Scientist: The target is a cyanobacterial restriction endonuclease of the Eco29kI family, possibly just one domain of it.
Target sequence: MPLEVFQAPPTLRDQLIEFQTRQHCYPLTELEELKEELAGYVGVYLLYYGGEFPLYSAITYTNQNSCCLPIYIGKAENPGKRTGTGTITGGLIGRLREHRNSIRQANNLNVADFHFTVVAMAVDLVAWGESVLIRHFRPVWCSIISGFGIHAPGKGRSLQMRSLWDEIHSGRSFATLLPANPITISNLQPQVTQHCQKLCVHLGCPCLGGDNKI
Starting minibinder: MPRRWPFSREELRKFREFIERIRERARERRGGLSEEEVIELARAAYRRFGEDKRFLRSHQDELFYEVRATGLADEEKIERLRRALEELLRES

The two are predicted to dock like this:
């Protein structure tokens, strides 16, 4: 007999998705102004792109008026920590700083083109909440162009190929020494555009190439 | 409307163009900016963005990062730039 699987009620997922739509959308350039507030919380963060990199034109179109379709989703399960010098490290602020630094290093991205939201929640819900939101939004940097969340490796990482993300957005120092990934932007463009077109209809967001039929 | 972008796409475009001009300047010259050029850069940034104090405060750290990353200014000159912008923002 197969095991019976406990299922969370569908209304809980819907409530989380609705709750995340009410969160304030902040420019990533304002991250440090929020460090004290973010330090007290754990939860999920969502990054939104609104710039001019051609591969992401469907994402930018979808986000033209608001933070509608995130490009990345991640979590922090531990609160931030105040050091002896009074700075705040780790937690939500630490994760977002790591991502801002990755964006700063990329030769074809600009931090000013990103915004973020935070969904604070009870610590026991954070991993579940991240999973729900990733499955709901299917962010391009989580499912199609992987590698953004990777940090510099420990010893023994000598022959790995550059991640898709690091191939498309070159500049992170640890990745410049890795062998090139053969994937090209032209290989990815139809996949990214089609992916976003399917999602924007489901999400009720502006859709590149066809919102008139709804 | 908490989910809306707080800054217009026109302001964001102007900032991208300003950053690109800094990158172009770095490619075209040898050596870093003089103190006079740093002050002129602060004034140029204030002219373009200073009517919206929140925009300039929100984006000045990215400006400092780009000037540092391109090699146009060392930490002493970055501090000079920061102080010049603070003074301009305070006067308005």
């Amino acid at each position: 007999m197969p095991l019976e699987v406990f299922q969370a009620p569908p209304t809980l997922r819907d409530q989380l998705i609705e709750f995340q739509t009410r969160q304030h959308c902040y420019p990533l350039t304002e991250l440090e102004e929020l460090k004290e507030e973010l330090a007290g919380y754990v939860g999920v963060y969502l990054l939104y792109y609104g710039g001019e990199f051609p591969l992401y034109s469907a994402i930018t179109y979808t986000n033209q008026n608001s933070c509608c379709l995130p490009i990345y989703i991640g979590k922090a399960e531990n609160p931030g920590k105040r050091t002896g010098t009074g700075t705040i490290t780790g937690g939500l602020i630490g994760r977002l700083r790591e991502h801002r630094n990755s964006i700063r290093q990329a030769n074809n991205l600009n931090v000013a083109d990103f915004h973020f939201t935070v969904v604070a929640m009870a610590v026991d819900l954070v991993a579940w909440g991240e999973s729900v939101l990733i499955r709901h939004f299917r962010p391009v940097w989580c499912s199609i162009i992987s590698g953004f969340g990777i940090h510099a490796p420990g010893k023994g990482r000598s022959l790995q190929m550059r991640s898709l993300w690091d191939e498309i957005h070159s500049g992170r120092s640890f990745a410049t020494l890795l062998p090139a990934n053969p994937i090209t932007i032209s290989n990815l463009q139809p996949q990214v555009t089609q992916h976003c077109q399917k999602l924007c209809v489901h999400l009720g967001c502006p859709c590149l190439g066809g919102d008139n039929k709804i | 409307m908490p989910r809306r972008w707080p800054f217009s796409r026109e302001e964001l475009r102007k900032f991208r163009e300003f950053i690109e001009r800094i990158r172009e300047r770095a490619r075209e010259r040898r050596g870093g900016l003089s103190e006079e050029e740093v002050i002129e850069l602060a004034r140029a940034a204030y002219r373009r963005f200073g009517e919206d104090k929140r925009f300039l405060r929100s984006h000045q750290d990215e400006l400092f990062y780009e000037v540092r990353a391109t090699g146009l200014a060392d930490e002493e000159k970055i501090e000079r730039l920061r102080r010049a912008l603070e003074e301009l923002l305070r006067e308005s």
What is the site like?

Colleague: It spans helices, strands and loops, mixing charged and uncharged side chains. All structures and binding effects here are computed, and only experiments could confirm them.

Scientist: What does H59E do in the binder's third helix?

Colleague: Predicted binding is weaker. Neither this design nor the start settles into a reliable pose, so contacts cannot explain why. The start remains the incumbent, our best design so far.

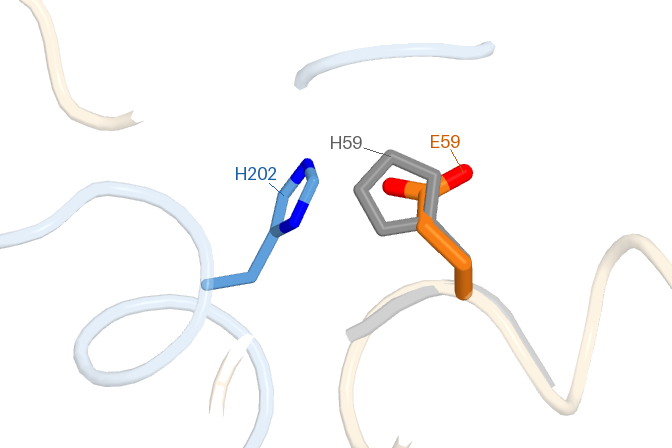
H59E near target His202, with the old binder overlaid on the new pose (old side chain gray, new orange, target residues blue). Only one of the repeated predictions is pictured each time, with dashes for its possible hydrogen bonds; the discussion ignores those that don't recur across predictions.

Scientist: And P2L, in the binder's opening loop?

Colleague: It is predicted to stabilize the complex, and is kept. A defined pose emerges, with Leu2 against target Arg22 and His24 and a backbone-to-backbone hydrogen bond to Cys25. Proline lacks an amide hydrogen and restricts the chain, so replacing it may help the loop pair with the target.

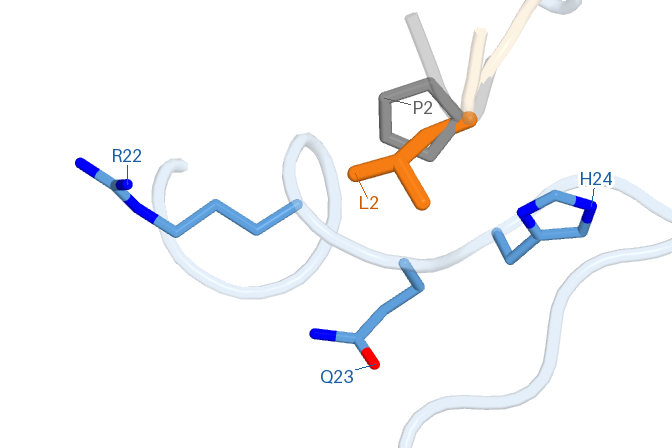
P2L beside target Arg22, Gln23 and His24.

Scientist: What about E62R, in the third helix?

Colleague: That is a large predicted loss. Binder Glu62 forms a salt bridge with target Arg104 and touches Val111, whereas the arginine design has no dependable pose. Two facing positive charges probably repel, and Glu62 stays.

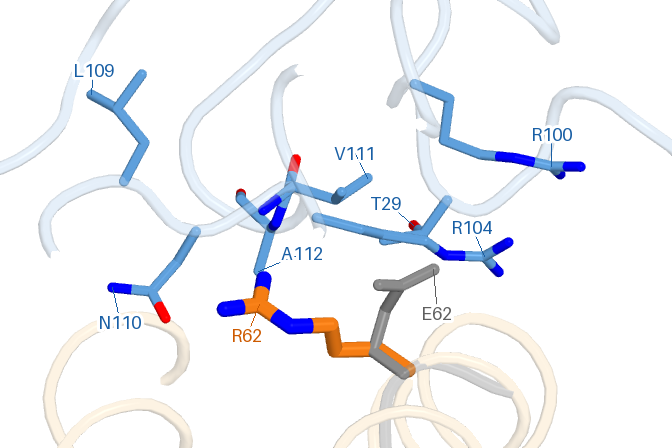
E62R overlaid on the earlier pose, near target Arg100, Arg104 and Val111.

Scientist: How does L2D compare in the opening loop?

Colleague: Predicted affinity is about level, so Leu2 stays. Aspartate gives up leucine's packing and the Cys25 bond, but makes a backbone hydrogen bond to target His24, while binder Met1 moves against Arg22. Such different residues performing alike suggests that removing proline matters more than adding leucine.

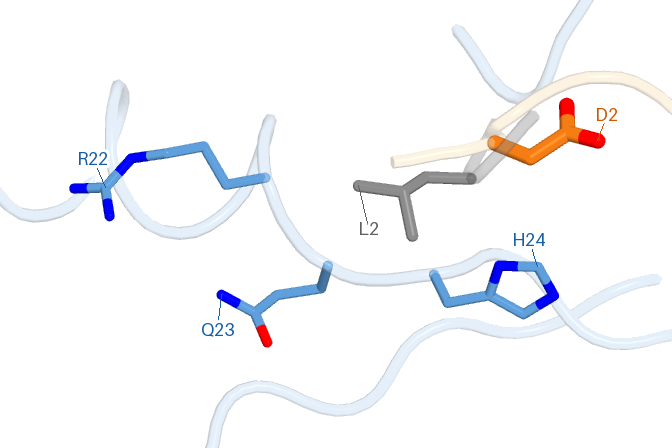
L2D beside target Arg22, Gln23 and His24.

Scientist: What happens with R16H and I19T together, in the first helix?

Colleague: Predicted affinity falls sharply, and both are dropped. In the incumbent, Arg16 forms salt bridges with target Glu52 and Asp113, and Ile19 grazes Asn110. With both edits the pose becomes uncertain, and this design cannot separate their effects.

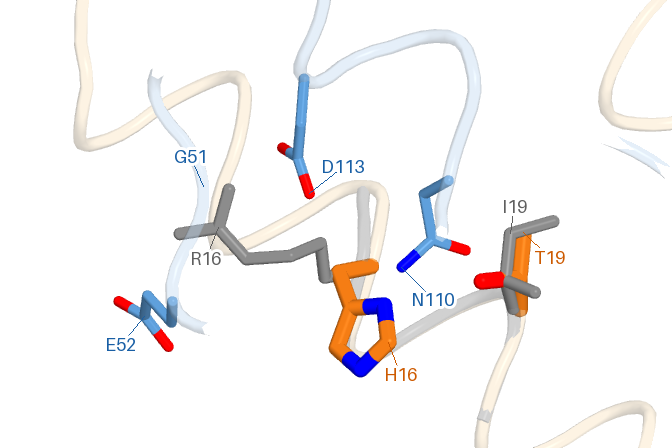
R16H and I19T overlaid on the earlier pose, near target Glu52, Asn110 and Asp113.

Scientist: And R16H alone?

Colleague: The modelled interface improves, making this the incumbent. His16 loses both salt bridges and only brushes target Asn110, and binder His59 leaves Ala112. However, binder Trp5 gains a hydrogen bond to the backbone of target Ser66, and binder Ser58 gains one to Glu30. The shorter side chain may let the binder settle differently. The paired loss now points to I19T, at least alongside histidine.

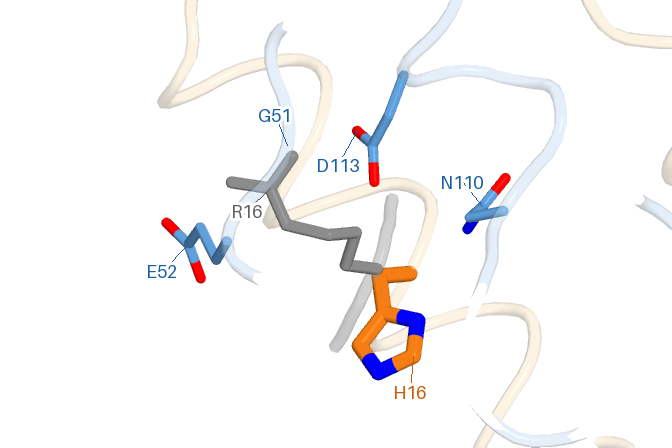
R16H near target Glu52, Asn110 and Asp113.

Scientist: What does L12Y do in that same helix?

Colleague: It is predicted to destabilize the complex severely. Binder Leu12 rests on target Ala112, and with tyrosine no convincing pose remains. A large ring with a hydroxyl probably fits this nonpolar contact poorly, so leucine stays.

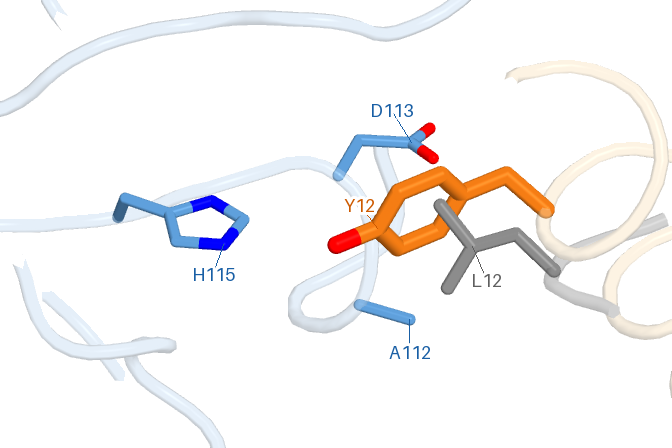
L12Y near target Ala112, Asp113 and His115.

Scientist: How about M1V, at the binder's tip?

Colleague: Predicted binding is essentially unchanged, and Met1 is retained. Methionine only skims target His24 and valine makes no lasting contact, so little seems to depend on this position.

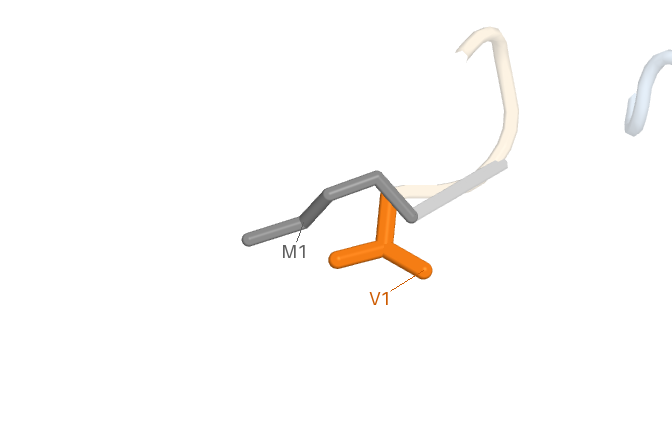
M1V, with no target residue close enough to draw.

Scientist: And A26G in the first helix, with L89E in the fourth?

Colleague: The pair gives a predicted gain, and both carry forward. Neither position steadily touches the target before or after, so the contacts offer no explanation, and neither edit can be credited alone.

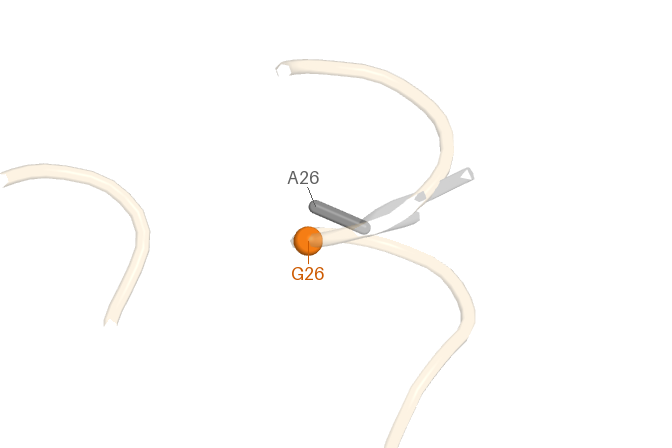
A26G, with no target residue close enough to draw.

Scientist: What does L12Y do on this new incumbent?

Colleague: Predicted binding is again far weaker. Leucine's contact with target Ala112 gives way to an unresolved pose, so leucine is kept. Seeing this in two backgrounds supports the idea that tyrosine is too bulky or polar here.

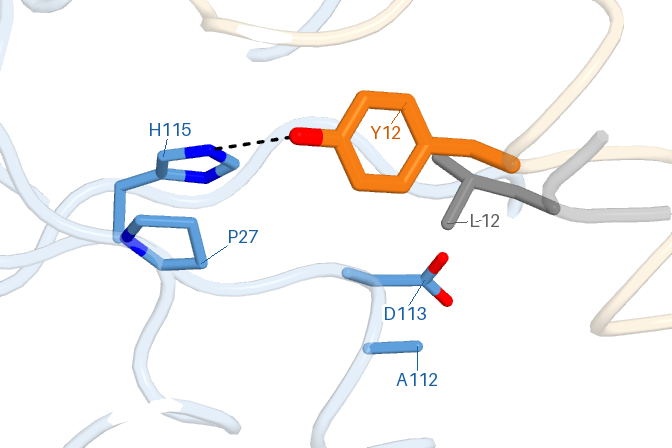
L12Y near target Pro27, Ala112, Asp113 and His115.

Scientist: What about L85I, in the fourth helix?

Colleague: The modelled interface holds about steady, and Leu85 stays. Both side chains are similarly sized and hydrophobic, and neither maintains contact with the target.

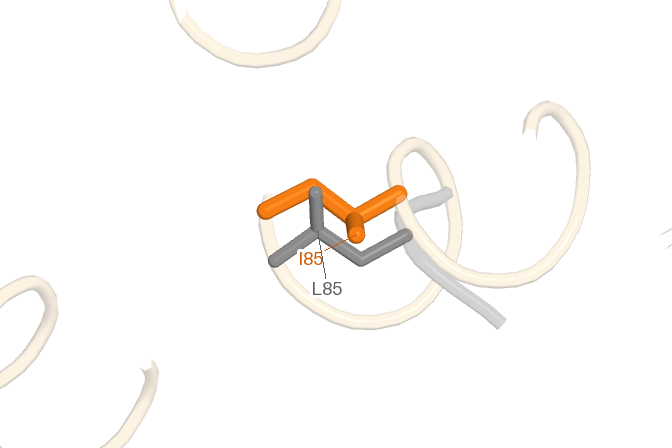
L85I, with no target residue close enough to draw.

Scientist: And H16L combined with E62Q?

Colleague: The modelled interface deteriorates greatly, so neither is adopted. In the incumbent, His16 now lies against target Asn110 and hydrogen-bonds to Asp113, while Glu62 pairs with Arg104 and touches Val111. Leucine's side chain cannot hydrogen-bond, and glutamine has no charge for a salt bridge. Either change, or both, could account for the loss of a reliable pose.

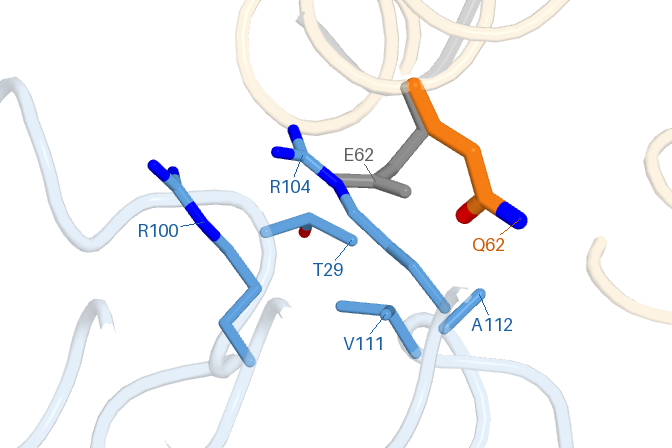
E62Q overlaid on the earlier pose, near target Arg100, Arg104 and Val111.

Scientist: How does F7V fare in the opening loop?

Colleague: Predicted affinity drops steeply, and Phe7 stays. Its ring lies against target Pro27, while the valine design finds no secure placement. Aromatic rings pack well on proline, and valine is probably too short to substitute.

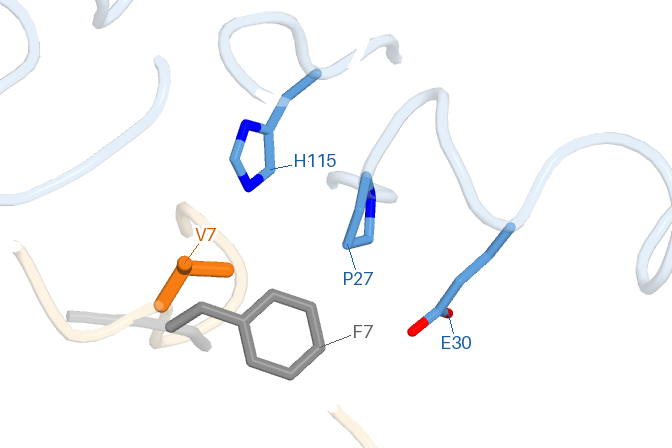
F7V near target Pro27, Glu30 and His115.

Scientist: What about Y65H, in the third helix?

Colleague: It brings a large predicted loss and is set aside. Binder Tyr65 leans on target Arg104, and histidine leaves the pose in doubt. Tyrosine's larger, electron-rich ring is plausibly the better partner for a positively charged side chain.

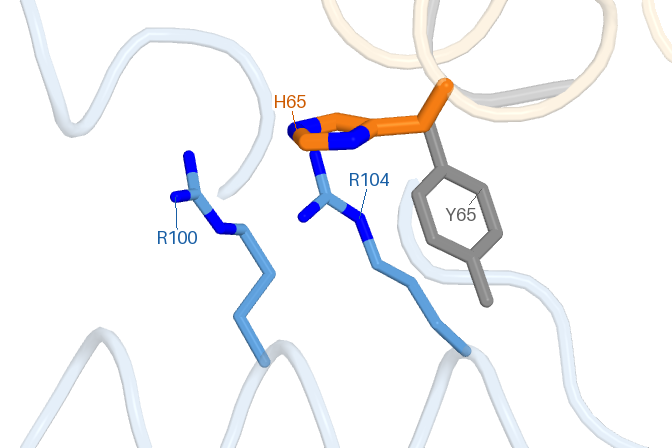
Y65H overlaid on the earlier pose, near target Arg100 and Arg104.

Scientist: And H59M, in the same helix?

Colleague: Predicted binding is stronger, and this becomes the incumbent. His59 touches only target Thr29, whereas Met59 reaches both Thr29 and Ala112. Binder Ser58 also gains a hydrogen bond to Thr29, and Glu62 now packs there. A flexible nonpolar chain seems to suit these methyl-bearing residues, which would also fit glutamate's earlier loss, though that design lacks a dependable pose.

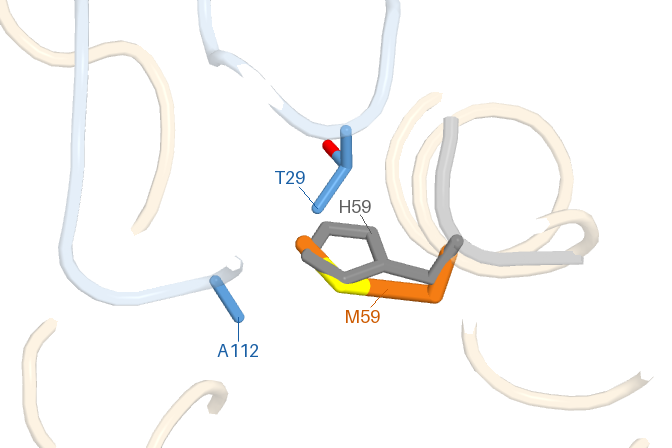
H59M beside target Thr29 and Ala112.

Scientist: What does R54Y do, also in the third helix?

Colleague: Predicted affinity falls, so Arg54 stays. Arginine forms a salt bridge with target Glu30. Tyrosine hydrogen-bonds to and packs against that glutamate, but the charge pairing is gone, and binder Pro6 loses contact with target Pro27. The new contacts apparently do not make up for this.

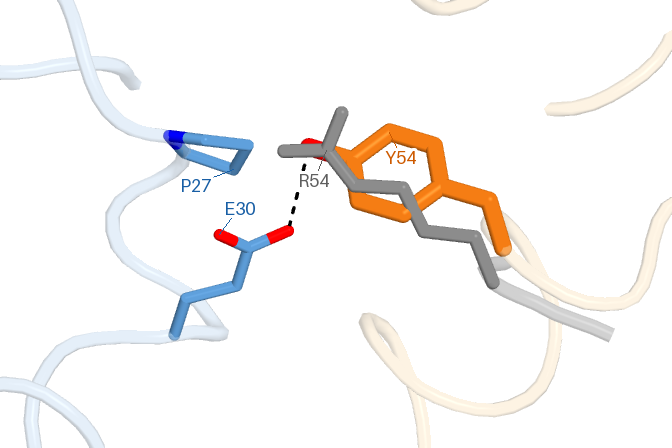
R54Y near target Pro27 and Glu30.

Scientist: Which design is best overall?

Colleague: The one carrying P2L, R16H, A26G, H59M and L89E. Its predicted binding is far stronger than the start's, and its interface is modelled with confidence.
Final sequence: MLRRWPFSREELRKFHEFIERIRERGRERRGGLSEEEVIELARAAYRRFGEDKRFLRSMQDELFYEVRATGLADEEKIERLRRALEELERES

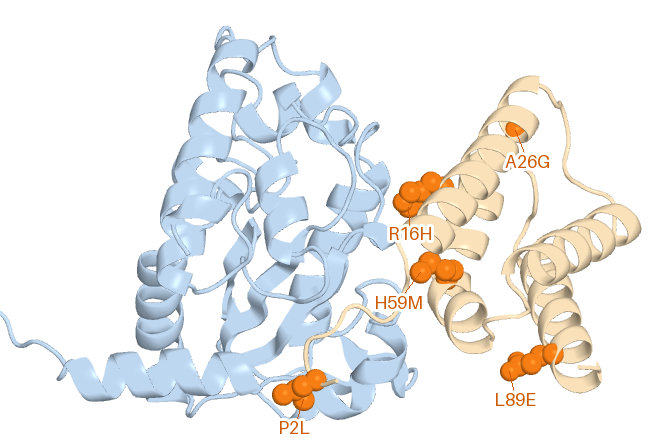
The final complex, with the target pale blue, the binder pale orange and side chains that differ from the start as orange spheres.

Scientist: So what does this target want from a binder?

Colleague: The predictions favor an opening loop lying along the target, with leucine or aspartate rather than proline at binder position 2, and aromatic Phe7 on target Pro27. Binder Arg3 and Trp5 hydrogen-bond to the target's backbone, though no edit tests them.

On the helices, they favor nonpolar Leu12 and Met59 against target Ala112, and compact, polar His16 near Asn110 and Asp113. Target Arg104 is best met by acidic Glu62 and aromatic Tyr65, and target Glu30 by basic Arg54, with hydrogen bonding from Ser58.

They disfavor reversing the charge at binder position 62, putting tyrosine at 12 or 54, shrinking the aromatic side chains at 7 or 65, and placing threonine at 19 alongside His16.